The binder covered a broad, largely hydrophobic surface of a DUF7768 domain-containing protein from an unclassified Mesorhizobium, where exposed strands lay between flanking helices. All structures and binding effects described here were computed, and none was measured.

Target sequence: MESPYAGDVNRNVAYARAAMRDCLARGDAPAASHLLYTQPGVLDDGNPVERARGIDAGLAWGRVAEATVVYTDLGISKGMGEGVNRAFAEGRPVEWRTLAGWR

Starting minibinder, 91 residues: SPLEELAANGPVFLGVKLDPENLEVNIGRALALAMAAEFLDDASTLDDLIPELQDIIAELEASDGSEEVEFYRERIEERLERAQEKRAELQ

Predicted structure:
């Protein structure tokens, strides 16, 4: 097998960066799902107090966020579907976006 | 890595706008902008993000100084310093 992880990872990472830039260009702060708040460098994931605070902050943001924004050029994962379902359950609008030149 | 985990789950974001009357929203926005500054490395993006992070940090410093606010302010400030170092290297 060639190195599909390296190629796929790089493409997926580039897409995530482009999606974040698009959010910022629209005036949104792109608060990614609960995983983002437990990332090293924002909160210490190995510290239970900091991890719990990150989870609590993520839940609070979900209730006050203006929209759930979904970038679909590379498909829709199970995790993306769960985020959409949560937005529906909490009465939050879902914005579906694509980026030019990504297919 | 954190960026690889984000990419594998697909980009789903919560669009968080500044609300000067809601401290939790402002903390959340600053954490999101700090994460964006970690993952993005173009100068124009960093030039937009750094001043907003500075403004939010100043707002947190002017708040009641609770232990929770201080905790998040310190984490946000650490990320701002990294973003400033990254921006300086892009000259």
């Amino acid at each position: 097998m060639e190195s599909p992880y390296a190629g796929d990872v790089n493409r997926n990472v580039a897409y995530a960066r482009a999606a974040m830039r698009d959010c910022l260009a629209r005036g949104d702060a792109p608060a990614a799902s609960h995983l983002l708040y437990t990332q090293p460098g924002v909160l210490d994931d190995g510290n239970p107090v900091e991890r719990a605070r990150g989870i609590d902050a993520g839940l609070a943001w979900g209730r006050v966020a203006e929209a759930t924004v979904v970038y679909t050029d590379l498909g829709i994962s199970k995790g993306m579907g769960e985020g959409v379902n949560r937005a529906f359950a909490e009465g939050r609008p879902v914005e579906w976006r694509t980026l030019a030149g990504w297919r | 890595s954190p960026l690889e985990e984000l990419a594998a789950n697909g980009p789903v974001f919560l669009g968080v706008k500044l609300d000067p009357e809601n401290l939790e929203v402002n903390i959340g926005r600053a954490l999101a902008l700090a994460m964006a500054a970690e993952f993005l490395d173009d100068a124009s993006t960093l030039d937009d993000l750094i001043p907003e992070l500075q403004d939010i940090i100043a707002e947190l410093e002017a708040s009641d100084g609770s232990e929770e606010v201080e905790f998040y302010r310190e984490r946000i400030e650490e990320r701002l310093e990294r973003a400033q170092e990254k921006r300086a290297e892009l000259q």

The binder's single strand, positions 12 to 16, made backbone hydrogen bonds with target A29 and A31 on one side and target E66, A67 and V69 on the other. Its four helices contacted the surrounding surface. Each candidate was made from the reference, the best design so far, and compared with it. Residues belong to the binder unless marked as the target's.

## Candidate 1

With V to N at position 16, R to M at position 29 and L to F at position 31, the design was predicted to bind worse. In the reference, V16 paired with the backbone of target A29, while in helix 2, R29 hydrogen-bonded to target G27 and L31 lay against target W61. Asparagine favors strands less than valine does, but the candidate had no reliable pose to show which mutation mattered.

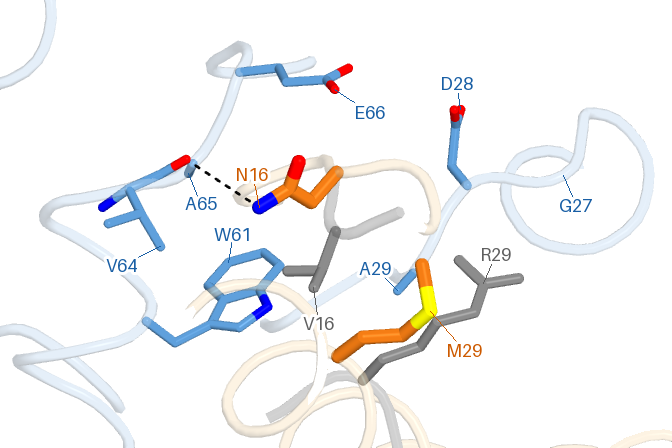
V to N at position 16 and R to M at position 29 near target G27 and A29, with old side chains gray, new ones orange and target residues blue. Only one of the repeated predictions is pictured each time, with dashes for its possible hydrogen bonds; the discussion ignores those that don't recur across predictions.

## Candidate 2

P to S at position 2 and V to A at position 12 gave worse predicted binding. P2 in helix 1 had touched target Q39, and V12 in the strand had rested on target V70 and M80. Alanine may have covered that nonpolar patch too thinly, although the new complex was too uncertain to confirm this.

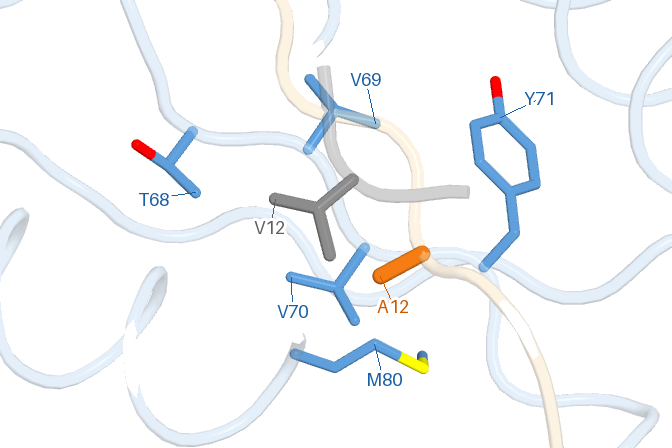
V to A at position 12, laid onto the reference pose beside target V70 and M80.

## Candidate 3

This candidate combined L to E at position 14, K to N at position 17 and A to F at position 36, and was predicted to bind worse. It could not be placed with confidence. L14 had contacted target W61, A65 and R92, K17 had formed a salt bridge with target D28, and A36 had grazed target M20, L24 and P30. A buried charge, a lost ion pair and crowding were all possible causes.

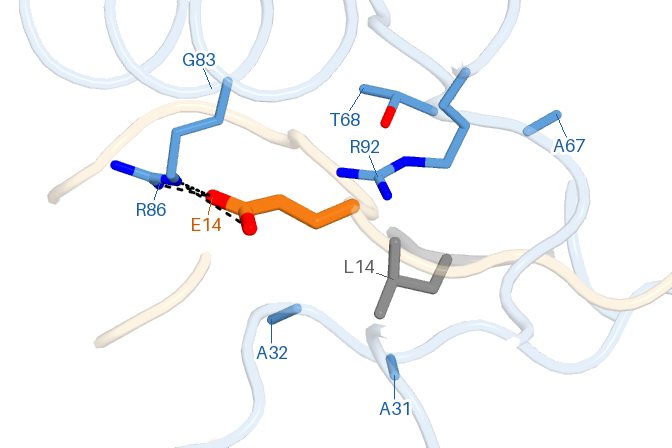
L to E at position 14 near target A31, T68 and R92.

## Candidate 4

After L to S at position 3, L to F at position 14 and I to L at position 27, predicted binding was much worse. L3 had lain on target V13, while I27 had only brushed target W61. A rigid ring might not fit where L14 sat among target W61, A65 and R92, but no dependable pose emerged to test that idea.

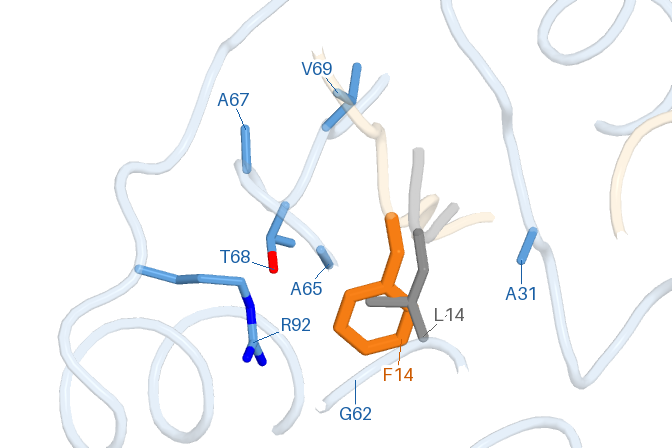
L to F at position 14 among target A31, A65 and R92.

## Candidate 5

F to D at position 13 with R to G at position 79 was predicted to bind worse, and left the binder's placement unresolved. From the strand, F13 had filled a pocket lined by target A19, M20, C23, P30, A31, A32 and Y71. Aspartate would give up that packing and be costly to bury. Glycine might also have weakened helix 4, where R79 had touched target V42.

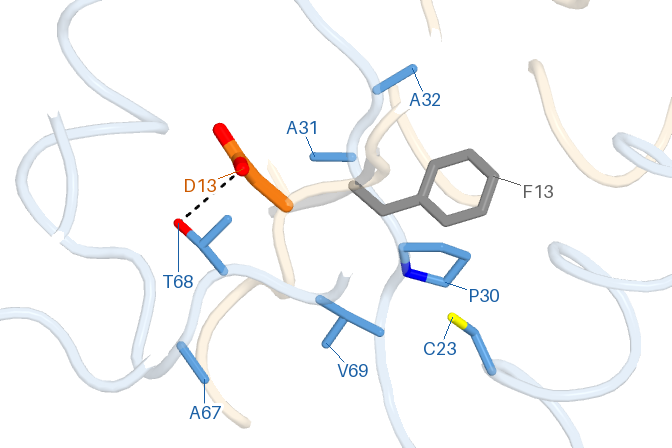
F to D at position 13 beside target C23, P30 and V69.

## Candidate 6

L to A at position 14 and R to V at position 75 left predicted binding about the same, and neither was kept. A14 retained the backbone hydrogen bond to target A31 but lost leucine's packing. In helix 4, V75 gave up a salt bridge with target E50 and a hydrogen bond to target V42. Neither original side chain therefore seemed essential.

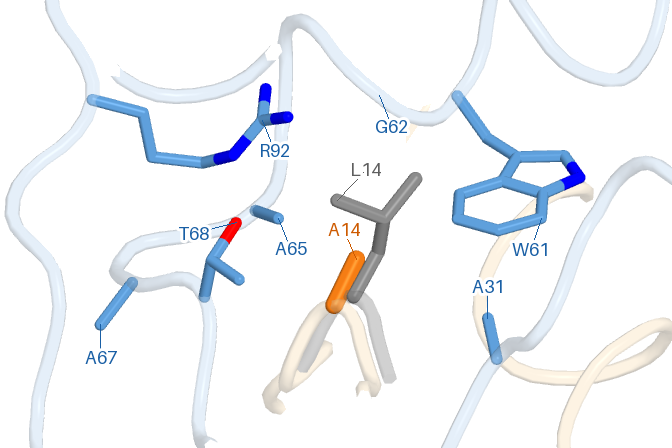
L to A at position 14 with target A31, W61, A65 and R92.

## Candidate 7

The design carrying P to H at position 2 and F to Y at position 13 was predicted to bind worse. Tyrosine would bring a hydroxyl into the mostly nonpolar pocket around F13, perhaps without room or a hydrogen-bond partner. No trustworthy pose was obtained, and replacing P2, which had touched target Q39, may also have contributed.

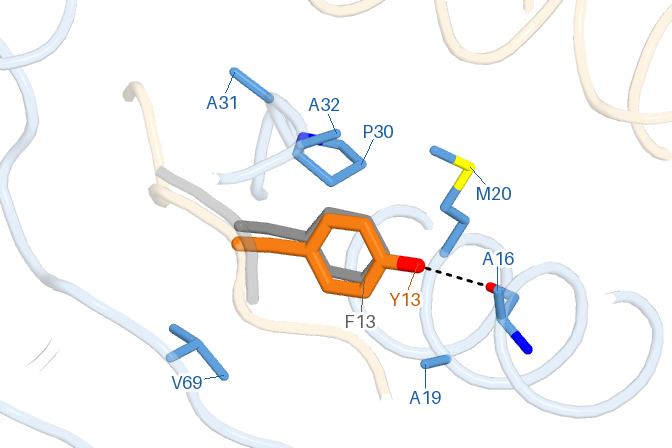
F to Y at position 13 among target A19, M20, P30 and V69.

## Candidate 8

G to A at position 15 and L to I at position 49 gave much better predicted binding, and the candidate became the reference. In the strand, A15 kept the backbone hydrogen bonds to target E66 and A67 and added packing against target D28. In helix 3, I49 made less contact with target L24 than leucine had. Elsewhere, F13 gained packing with target V69. Alanine plausibly filled a small gap and steadied the strand, though the two mutations were not tested separately.

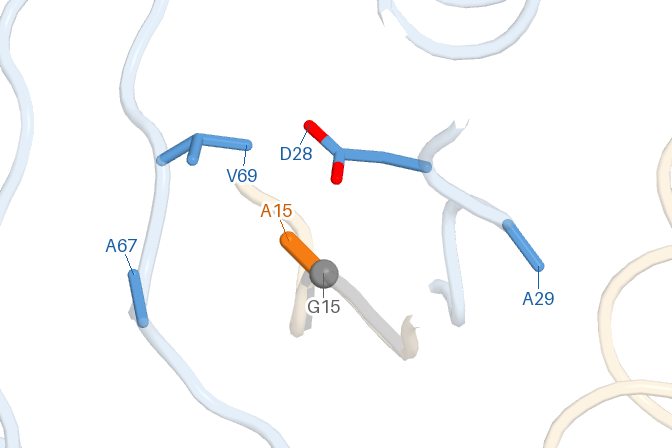
G to A at position 15 near target D28, A67 and V69.

## Candidate 9

With L to F at position 31 and Y to E at position 72, the design was predicted to bind much worse. In the reference, L31 met target W61 and Y72 in helix 4 met target L43. Neither replacement held a consistent contact, suggesting that the two helices had lost useful hydrophobic packing.

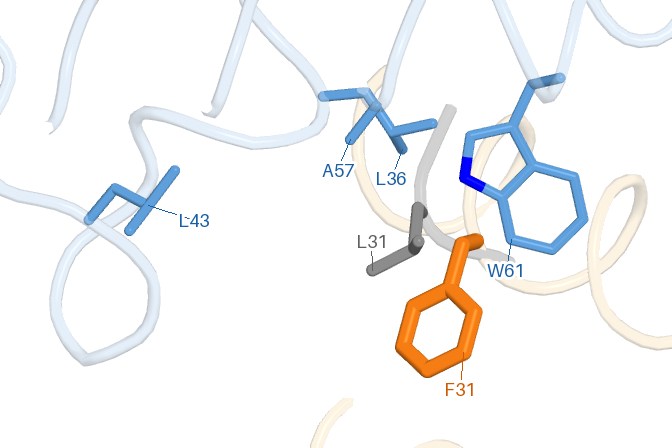
L to F at position 31 near target L36, L43 and W61.

## Candidate 10

G to A at position 28 together with T to V at position 45 was predicted to bind better, and both were carried forward. G28 in helix 2 had made a backbone hydrogen bond to target W61, whereas alanine packed against target W61 and V64. A methyl group suits that nonpolar patch, and alanine also favors a helix. Position 45 only skimmed target L24 before and after, so its share was unclear.

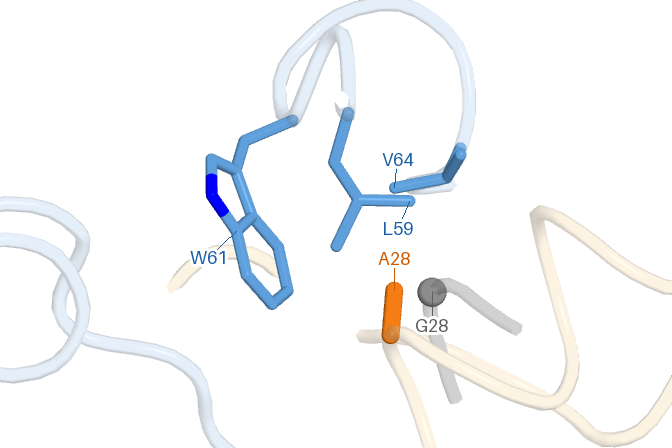
G to A at position 28 beside target L59, W61 and V64.

## Candidate 11

Two helix 1 mutations, A to L at position 7 and N to F at position 9, made predicted binding worse. L7 touched target N12 and V13, just as alanine had. F9 reached target H34, but the backbone hydrogen bond to target S77 disappeared. L3 and E4 also lost contacts with target R17 and V9, so the larger side chains may have disturbed the seating of the helix.

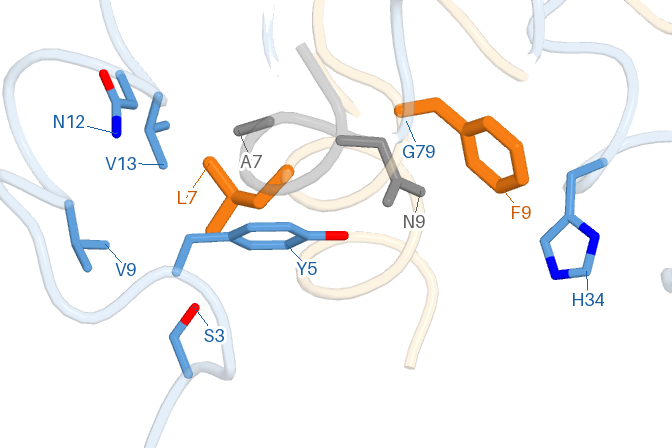
A to L at position 7 and N to F at position 9 with target N12, V13 and H34.

## Candidate 12

Pairing A to L at position 7 with F to I at position 13 gave a design predicted to bind much worse. I13 kept its backbone hydrogen bond to target V69 but no longer packed against target M20, A31 or V69. The binder shifted, and position 7 moved from target N12 and V13 to target A16. The shorter, branched isoleucine probably filled the pocket poorly, although L7 could have contributed.

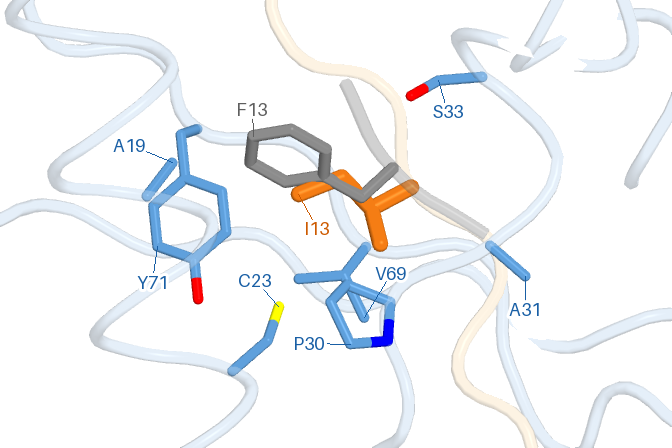
F to I at position 13 among target A19, C23, P30 and Y71.

## Candidate 13

The mutations were P to M at position 2, L to Q at position 14 and A to F at position 32, and predicted binding was much worse. Position 2 had little contact either way. Q14 exchanged leucine's packing for hydrogen bonds to target T68 and R92. A32 had sat against target A29 and A31, while the bulkier F32 reached target M20, L24 and P30 instead. The salt bridge from K17 to target D28 also vanished, possibly because the interface adjusted around the ring.

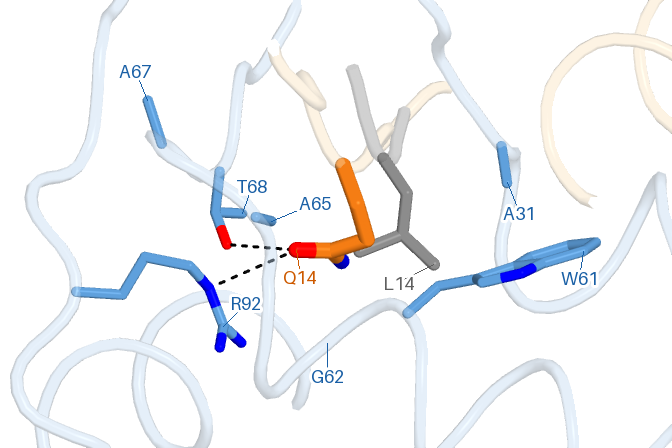
L to Q at position 14 with target W61, T68 and R92.

## Candidate 14

A to V at position 15 and F to M at position 39 made little difference to predicted binding, so the reference stood. V15 kept the strand pairing and extended its packing to target A67 and V69. M39 in helix 2 stayed on target M20 but lost contact with target L35 and a backbone hydrogen bond to target R17. The effects may have cancelled, or both may have been small.

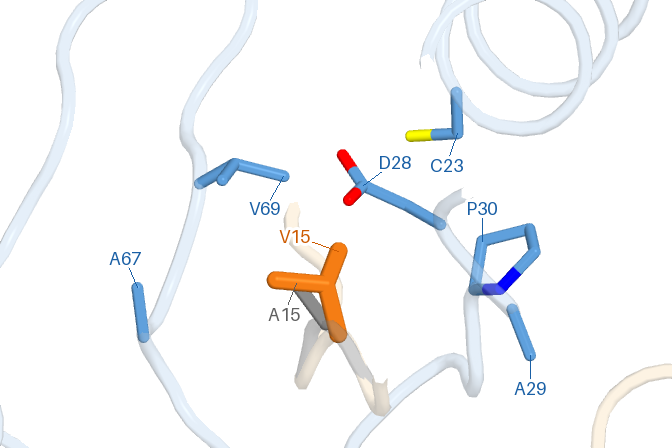
A to V at position 15 near target D28, A67 and V69.

## Candidate 15

L to Q at position 14, I to L at position 27 and V to T at position 69 were together predicted to bind worse. Q14 again traded nonpolar packing for hydrogen bonds to target T68 and R92, which may not have repaid the cost of taking an amide out of water. L27 also lost isoleucine's contact with target L59. Binder position 69 had no regular contact in either design.

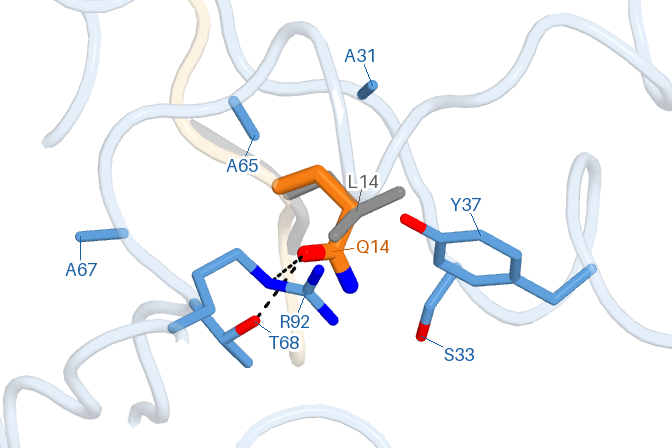
L to Q at position 14 beside target A31, T68 and R92.

## Candidate 16

With A to S at position 8, A to V at position 36 and Y to R at position 72, the candidate was predicted to bind better and became the reference. V36 in helix 2 packed against target L24 and P30, which alanine had hardly reached, a plausible source of the gain. S8 remained in light contact, while neighboring N9 gained a hydrogen bond to target H34. R72 lost tyrosine's contact with target L59 and sat near the like-charged target R53, so its contacts did not explain the result.

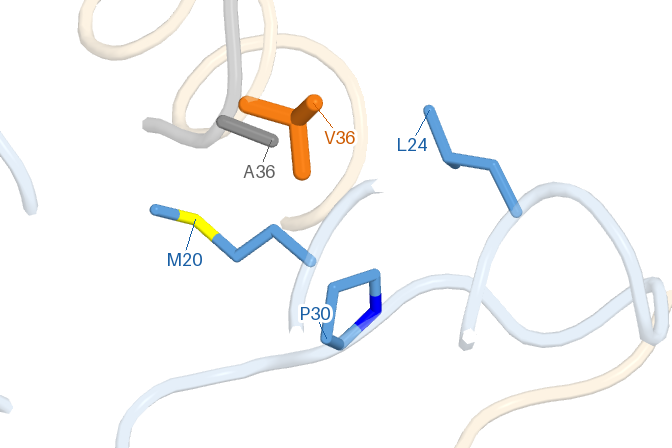
A to V at position 36 with target M20, L24 and P30.

## Candidate 17

V to L at position 16, K to H at position 17 and R to L at position 79 led to much worse predicted binding. L16 kept its strand pairing but lost contact with target W61. In the following loop, histidine, shorter than lysine and mostly neutral, lost both the salt bridge to target D28 and the hydrogen bond to the backbone of target R26. These losses seemed likelier causes than the removal of R79, whose contacts had been marginal.

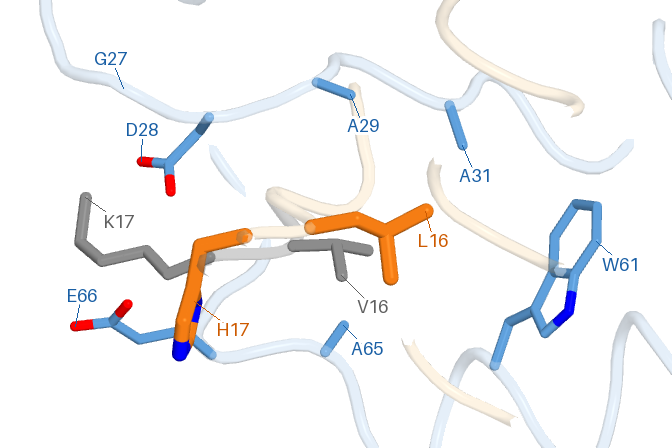
V to L at position 16 and K to H at position 17 near target D28, W61 and E66.

## Candidate 18

A design with L to Y at position 3, E to M at position 24 and F to Y at position 71 was predicted to bind much worse. Position 3 moved from target V13 to target R17, and position 24 lost its contact with target V64. Y71 stayed against target R53 and added a hydrogen bond to target E50. That bond apparently did not offset the other changes, which included rearranged contacts along helix 1.

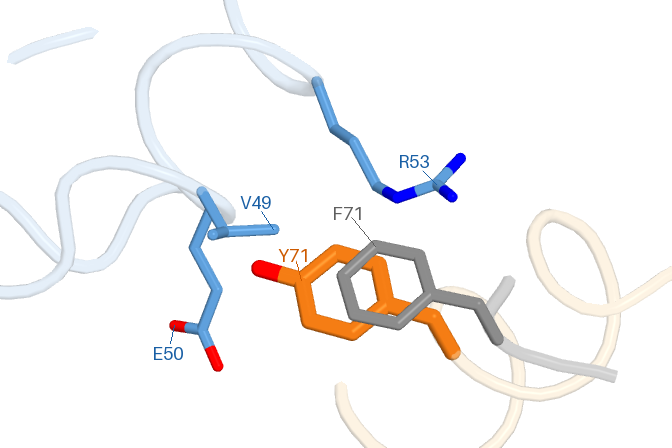
F to Y at position 71 beside target V49, E50 and R53.

## The final design

Candidate 16 was the best overall and was predicted to bind much better than the start. It carried S8, A15, A28, V36, V45, I49 and R72 in place of the starting residues, and its interface was modelled with confidence.

Final sequence: SPLEELASNGPVFLAVKLDPENLEVNIARALALAMVAEFLDDASVLDDIIPELQDIIAELEASDGSEEVEFRRERIEERLERAQEKRAELQ

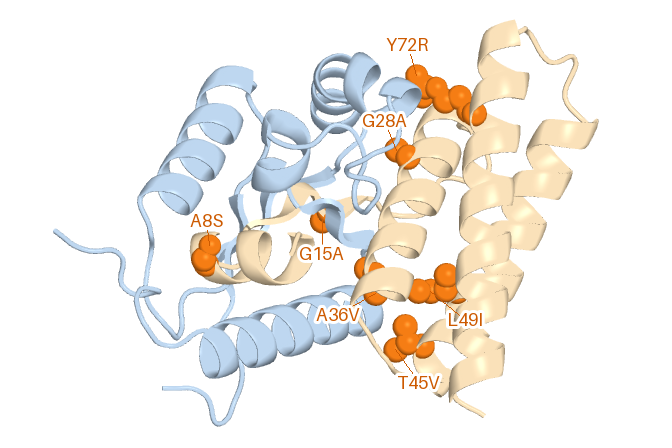
The whole final complex, with the target pale blue, the binder pale orange and side chains that differ from the start as orange spheres.

## What the predictions favored

The predictions favored a binder strand paired with the target's backbone on both sides, with phenylalanine at position 13 in the pocket around target A19, M20, C23 and P30. Candidates with aspartate, tyrosine or isoleucine there all fared worse. Position 14 appeared to suit a modest nonpolar side chain, leucine or alanine, over glutamate, glutamine or phenylalanine. The best design also kept valines at positions 12 and 16, lysine at position 17 beside target D28, and leucine at position 31 against target W61.

Each predicted gain included a small nonpolar addition at a close contact: alanine at position 15 by target D28, alanine at position 28 by target W61 and V64, or valine at position 36 by target L24 and P30. The predictions argued against bulkier choices in the helices, such as leucine at position 7 or phenylalanine at positions 9, 31, 32 and 36, and against trading hydrophobic packing for new hydrogen bonds. Because every candidate carried more than one mutation, these preferences at single positions remained inferences.